# Variants of a minibinder against an outer membrane lipoprotein-sorting protein

The target was a bacterial outer membrane lipoprotein-sorting protein.

Target sequence: MKFWCLALLLFFSSHAQAQTPGNPDTNISLSQILDRMMARNEVQQRKLLEFRAQRKFYAINSRFKTDSTMHVQTTFRRPDEMQSTVTSQEGSKLIRSRVFDRILEAESETHTRKAKQLVDIIPANYSFQLEGSEECNGRACFHLTISPKRRDKYSLDGEVWIDAEDYSIVRIHGSPAKRPSFWTLHTEIDRRYRKINDMWLPDRLDSSSNILIAGQSVLSIEYSYESVQTATEDRKN

Starting binder sequence: DDDEESDETQLIKAKILIKLNKILNKAEEKERKGEGSEENKRRIKKVKEIMMDIIFVRDYSFLAFFLM

All structures and effects on binding reported here were computed, not measured.

## 1. E28A and F65V

Swapping E28A and F65V into the starting binder left predicted binding about the same, so the start remained the incumbent. In binder helix 1, Ala28 gave up a salt bridge to target Arg63. In helix 2, the smaller Val65 lost target Thr110 but still reached Val119 and Tyr154, which may have sufficed.

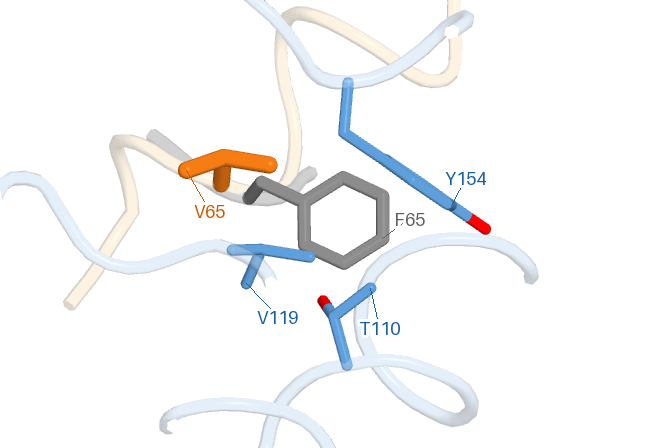
Binder swap F65V (old side chain gray, new orange) with target Thr110, Val119 and Tyr154 (blue). In every panel, a dashed line is a polar contact in that particular model; a bond that most other predictions lack is treated as absent in the text.

## 2. K48R

The helix 2 mutant K48R was predicted to bind about as well as the incumbent and was not kept. Arginine, also long and positively charged, lay against target Phe64 as lysine had, though without the hydrogen bond to its backbone.

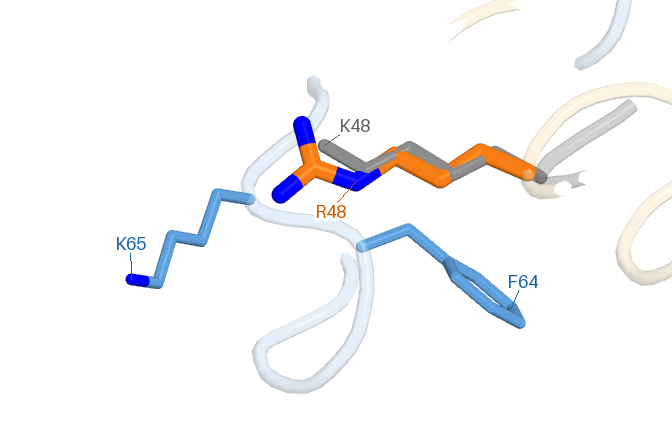
Binder swap K48R with target Phe64 and Lys65.

## 3. F62D and L67D

F62D and L67D, late in helix 2, produced no clear predicted change and were set aside. Binder Asp62 kept target Pro176 but lost Pro180 and Ile189. Binder Asp67 abandoned leucine's largely hydrophobic site and backbone hydrogen bonds, instead meeting target Tyr193 and forming a possibly compensating salt bridge with Lys116.

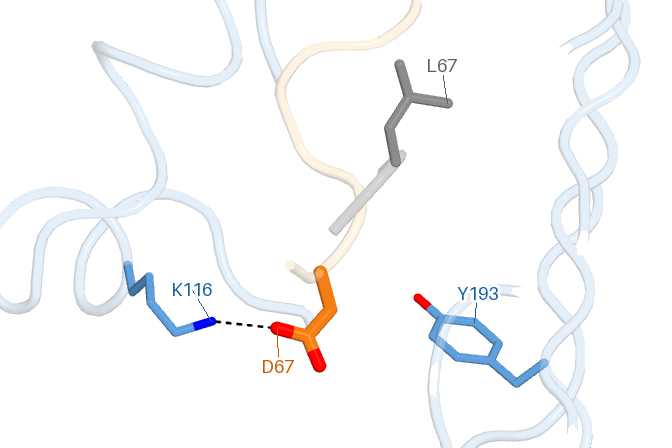
Binder swap L67D with target Lys116 and Tyr193, the old binder overlaid on the new pose.

## 4. K45F and S61K

The helix 2 swaps K45F and S61K gave a predicted gain, and this mutant became the incumbent. Binder Phe45 rested on target Leu94, where lysine had made no lasting contact, and binder Lys61 lay against target Ala106, which serine had only grazed. Binder Glu49 also gained a salt bridge to target Arg98. Covering more nonpolar surface plausibly helped, but neither swap was tested alone.

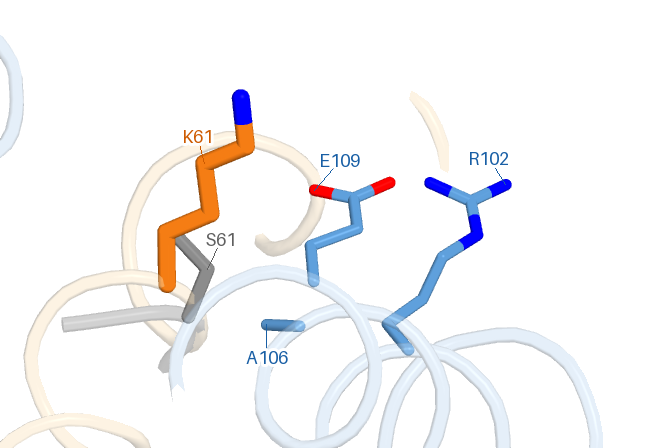
Binder swap S61K with target Arg102, Ala106 and Glu109.

## 5. L17M and Y60R

With L17M and Y60R, the mutant was about as likely to bind, by the model, and the incumbent stood. In helix 1, Met17 kept target Trp183 and added Ile213. In helix 2, Arg60 traded tyrosine's hydrophobic partners, target Val99, Ile103 and Leu219, for Arg102. The binder also shifted, obscuring each swap's effect.

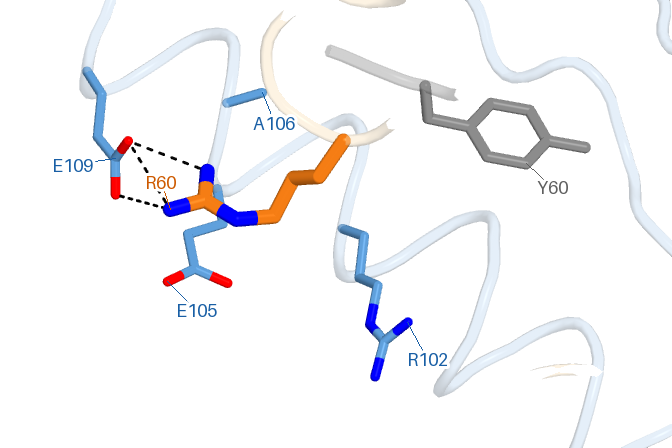
Binder swap Y60R with target Arg102, Glu105, Ala106 and Glu109, the old binder overlaid on the new pose.

## 6. F56N

F56N in helix 2 made little difference to predicted binding and was not retained. Phenylalanine had contacted target Phe64, Val99, Ile211 and Ser217, whereas asparagine only brushed Arg98 and Val99. The contacts did not explain why losing the ring was tolerated.

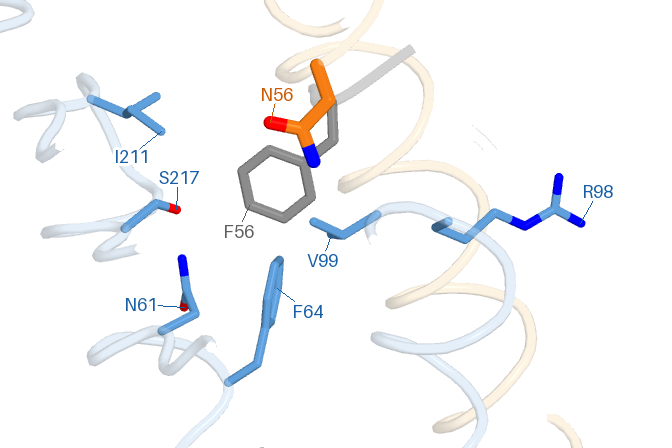
Binder swap F56N with target Phe64, Arg98, Val99, Ile211 and Ser217.

## 7. I54R and I55N

The helix 2 mutant carrying I54R and I55N was predicted to bind far worse and was discarded. Both isoleucines had pressed against target Trp183, and binder Ile55 had also hydrogen-bonded to it through the backbone and contacted target Phe64 and Ile211. Their replacements made scant contact. Polar side chains probably suited this hydrophobic patch poorly, although the two effects were not separated.

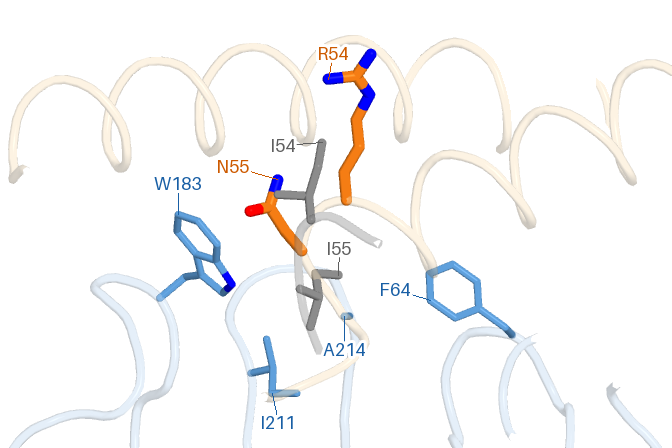
Binder swaps I54R and I55N with target Phe64, Trp183, Ile211 and Ala214.

## 8. Y60T

Y60T yielded a better predicted binder, which became the incumbent. Threonine kept target Val99 and Ile103 and exchanged Leu219 for Arg102, while binder Arg58 gained packing against target Pro180. A compact side chain may have let helix 2 settle while preserving hydrophobic contacts that arginine at position 60 had lost.

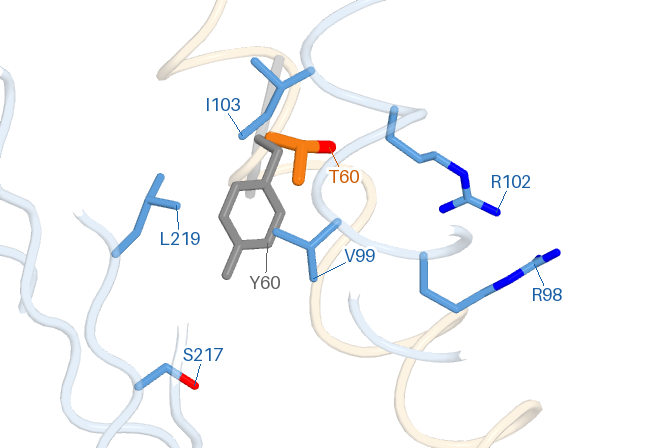
Binder swap Y60T with target Val99, Arg102, Ile103 and Leu219.

## 9. K48Q and R58W

Together, K48Q and R58W in helix 2 brought a predicted loss and were dropped. Binder Gln48 still met target Phe64. Binder Trp58 stayed against target Pro180 but lacked arginine's hydrogen bond to its backbone, and binder Ile55 lost its contact with target Phe64 and its bond to Trp183. These losses may explain the result, though neither swap was isolated.

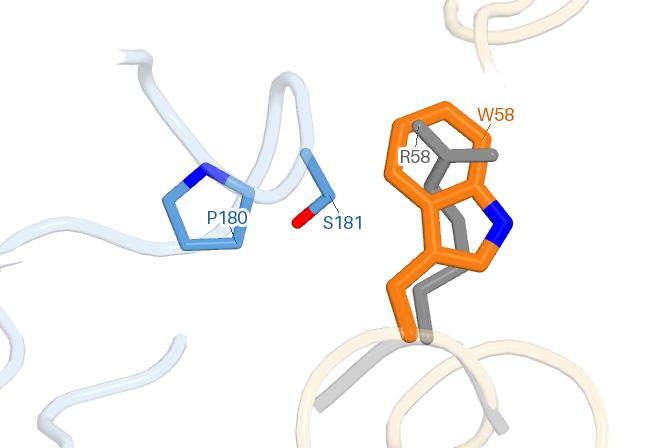
Binder swap R58W with target Pro180 and Ser181.

## 10. N25V and F62E

The mutant combining N25V and F62E was expected to be a much weaker binder, so the incumbent stayed. In helix 1, Val25 could not retain asparagine's hydrogen bond to target Arg63. Binder Glu62 lost the ring's contacts with target Tyr154, Leu156, Pro176 and Ile189. Because aspartate at 62 had been tolerated in another background, negative charge alone seemed an insufficient explanation.

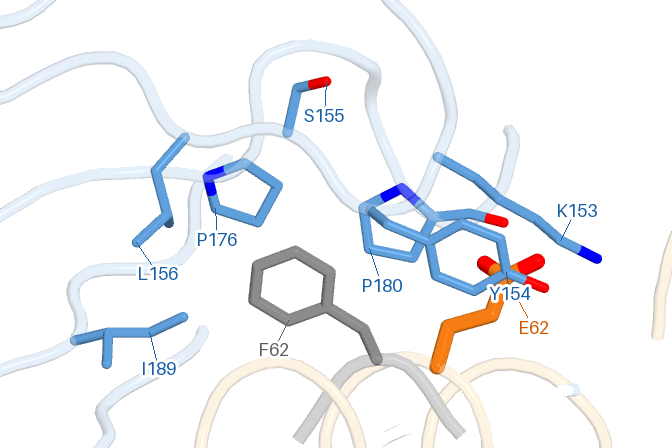
Binder swap F62E with target Tyr154, Leu156, Pro176 and Ile189.

## 11. D2L

Predicted binding was essentially unchanged by D2L, in the binder's N-terminal loop, and the swap was left out. Aspartate had merely skimmed target Lys153, whereas leucine lay against Lys153 and Tyr154 and made a backbone hydrogen bond to the former. Contacts from a presumably mobile terminus may count for little.

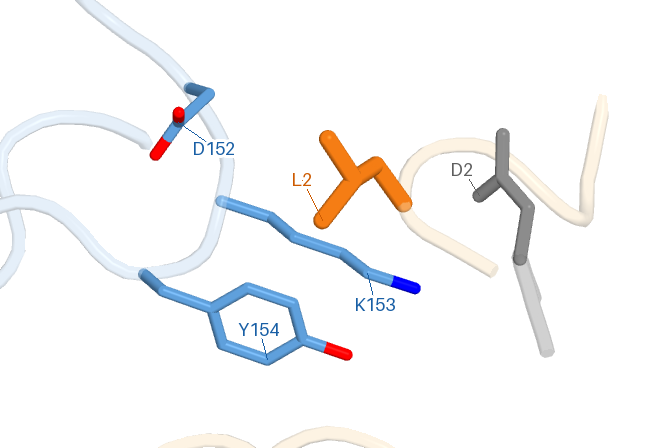
Binder swap D2L with target Asp152, Lys153 and Tyr154.

## 12. A14L and F62R

A14L and F62R made the design more likely to bind, by the model, and both entered the incumbent. In helix 1, alanine had hardly reached target Trp183, while the longer Leu14 found a hydrophobic partner in target Leu212. Binder Arg62 left phenylalanine's hydrophobic site to lie along target Lys153 and Pro180 and hydrogen-bond to the Lys178 backbone. Either swap, or both, could have been responsible.

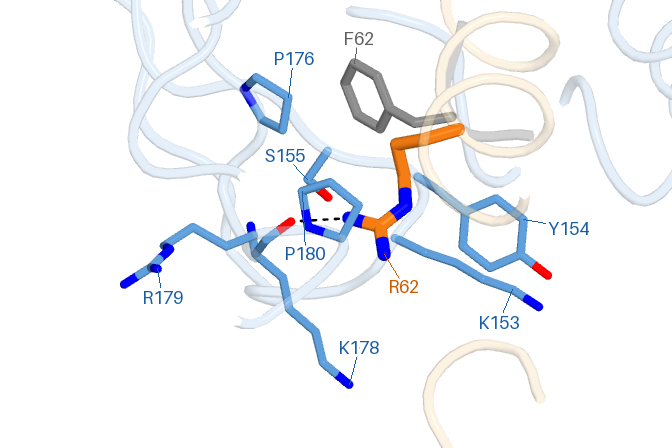
Binder swap F62R with target Lys153, Tyr154, Pro176, Lys178 and Pro180.

## 13. A64F

The helix 2 mutant A64F was a poorer predicted binder and was rejected. Phenylalanine kept alanine's contacts with target Ala106 and Glu107 and added Thr112, but binder Leu67 and Met68 lost target Glu107 and Thr110, respectively. The bulky ring may have displaced the binder's C-terminal end.

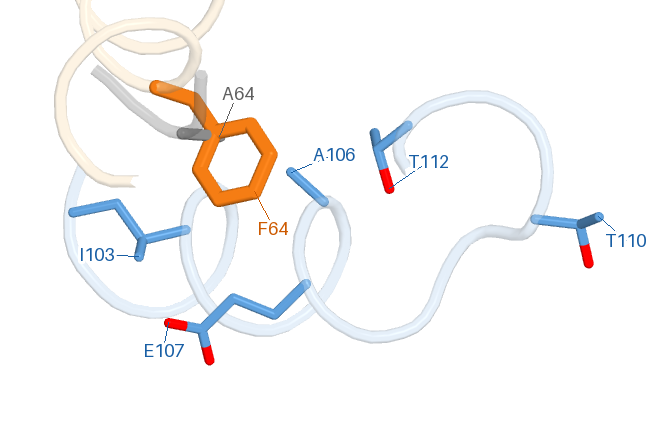
Binder swap A64F with target Ala106, Glu107, Thr110 and Thr112.

## 14. R62W

R62W gave neither a predicted gain nor a loss, so arginine stayed. Tryptophan gave up arginine's contacts, returned to target Tyr154, Leu156, Pro176 and Ile189, and hydrogen-bonded to the Lys153 backbone. Both side chains combined packing with a backbone bond, perhaps explaining their similar performance.

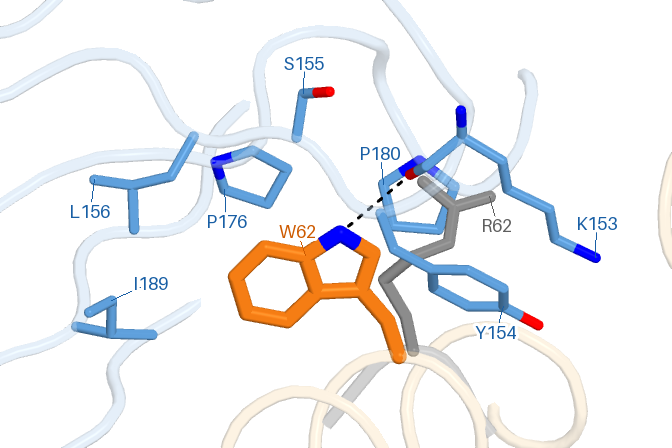
Binder swap R62W with target Lys153, Tyr154, Leu156, Pro176 and Ile189.

## 15. F45Y and F66Y

The helix 2 pair F45Y and F66Y roughly matched the incumbent in predicted binding and was not adopted. Binder Tyr45 still covered target Leu94. Binder Tyr66 lost target Tyr154 and Ser155 but kept Leu156, Pro176, Ile189 and a backbone hydrogen bond to Arg191. The retained aromatic rings apparently preserved the main packing.

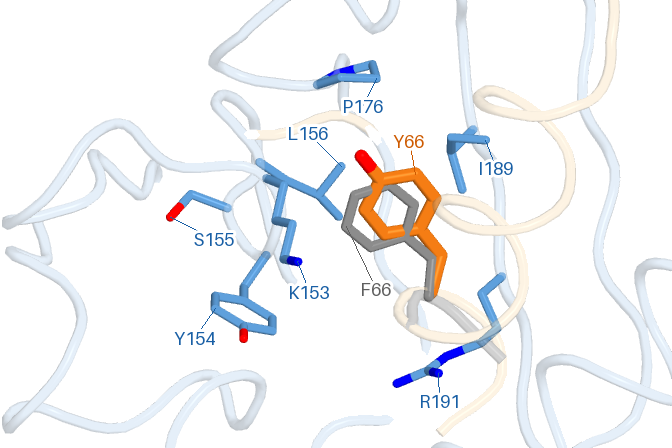
Binder swap F66Y with target Tyr154, Leu156, Pro176, Ile189 and Arg191.

## 16. L17F and R58L

Combining L17F with R58L caused a large predicted loss, and neither was kept. Binder Phe17 added target Ile213 and Ala214 to its Trp183 contact, but its helix 1 neighbors lost interactions with target Phe182 and Trp183. Binder Leu58 lacked arginine's hydrogen bond to the target Pro180 backbone. Crowding by the ring, the missing bond or both may have contributed.

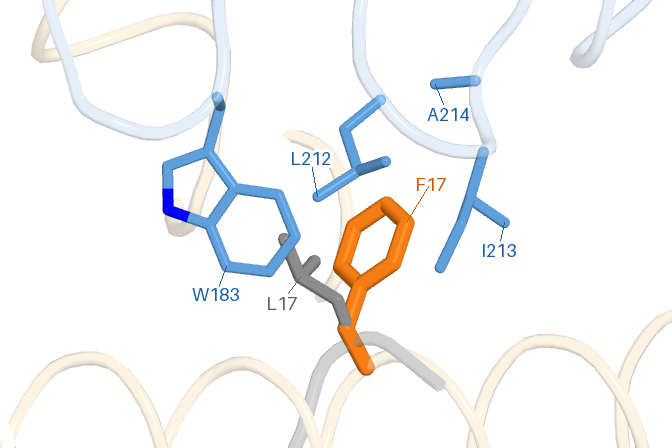
Binder swap L17F with target Trp183, Leu212, Ile213 and Ala214.

## 17. F66Y

On its own, F66Y was predicted to bind much like the incumbent, which was retained. Tyrosine again lost target Tyr154 and Ser155 while preserving the other contacts, suggesting that the site accommodated a hydroxyl without benefiting from it.

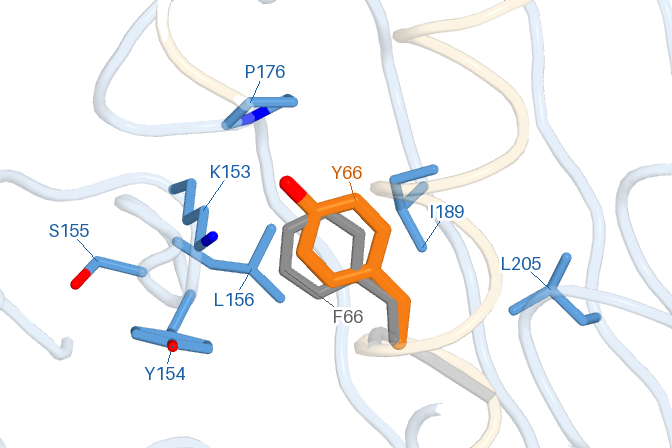
Binder swap F66Y with target Tyr154, Ser155, Leu156, Pro176 and Ile189.

## Final design and target preferences

The best design was the mutant from trial 12, carrying A14L, K45F, Y60T, S61K and F62R. It was predicted to bind far better than the start, with a confidently modelled interface.

Final binder sequence: DDDEESDETQLIKLKILIKLNKILNKAEEKERKGEGSEENKRRIFKVKEIMMDIIFVRDTKRLAFFLM

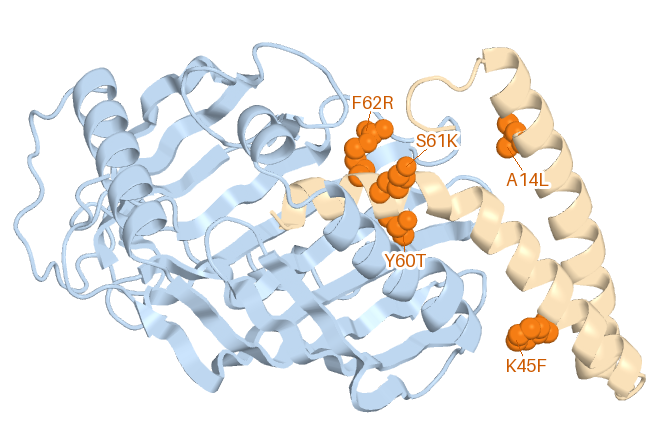
The final complex, with the target pale blue, the binder pale orange and side chains that differ from the start as orange spheres.

The predictions favored a hydrophobic center, with binder Ile54, Ile55 and Leu17 around target Trp183. Beside it, they favored binder Arg58 bonded to the target Pro180 backbone, although both of its replacements came with a second swap. Compact threonine at binder position 60, facing target Val99 and Ile103, gave the only predicted gain traced to a single swap. Binder Leu14 and Phe45, each meeting a target leucine, were favored in pairs with binder Arg62 and Lys61, respectively. Binder position 62 accepted arginine or tryptophan, and position 66 phenylalanine or tyrosine.

The predictions argued against a bulky ring at binder position 64 and against making 54 and 55 polar together. They also disfavored K48Q with R58W, L17F with R58L, and N25V with F62E. Overall, they favored nonpolar side chains sized to cover the target's hydrophobic patches without disturbing neighboring contacts, supported by hydrogen bonds to the backbone of its loops.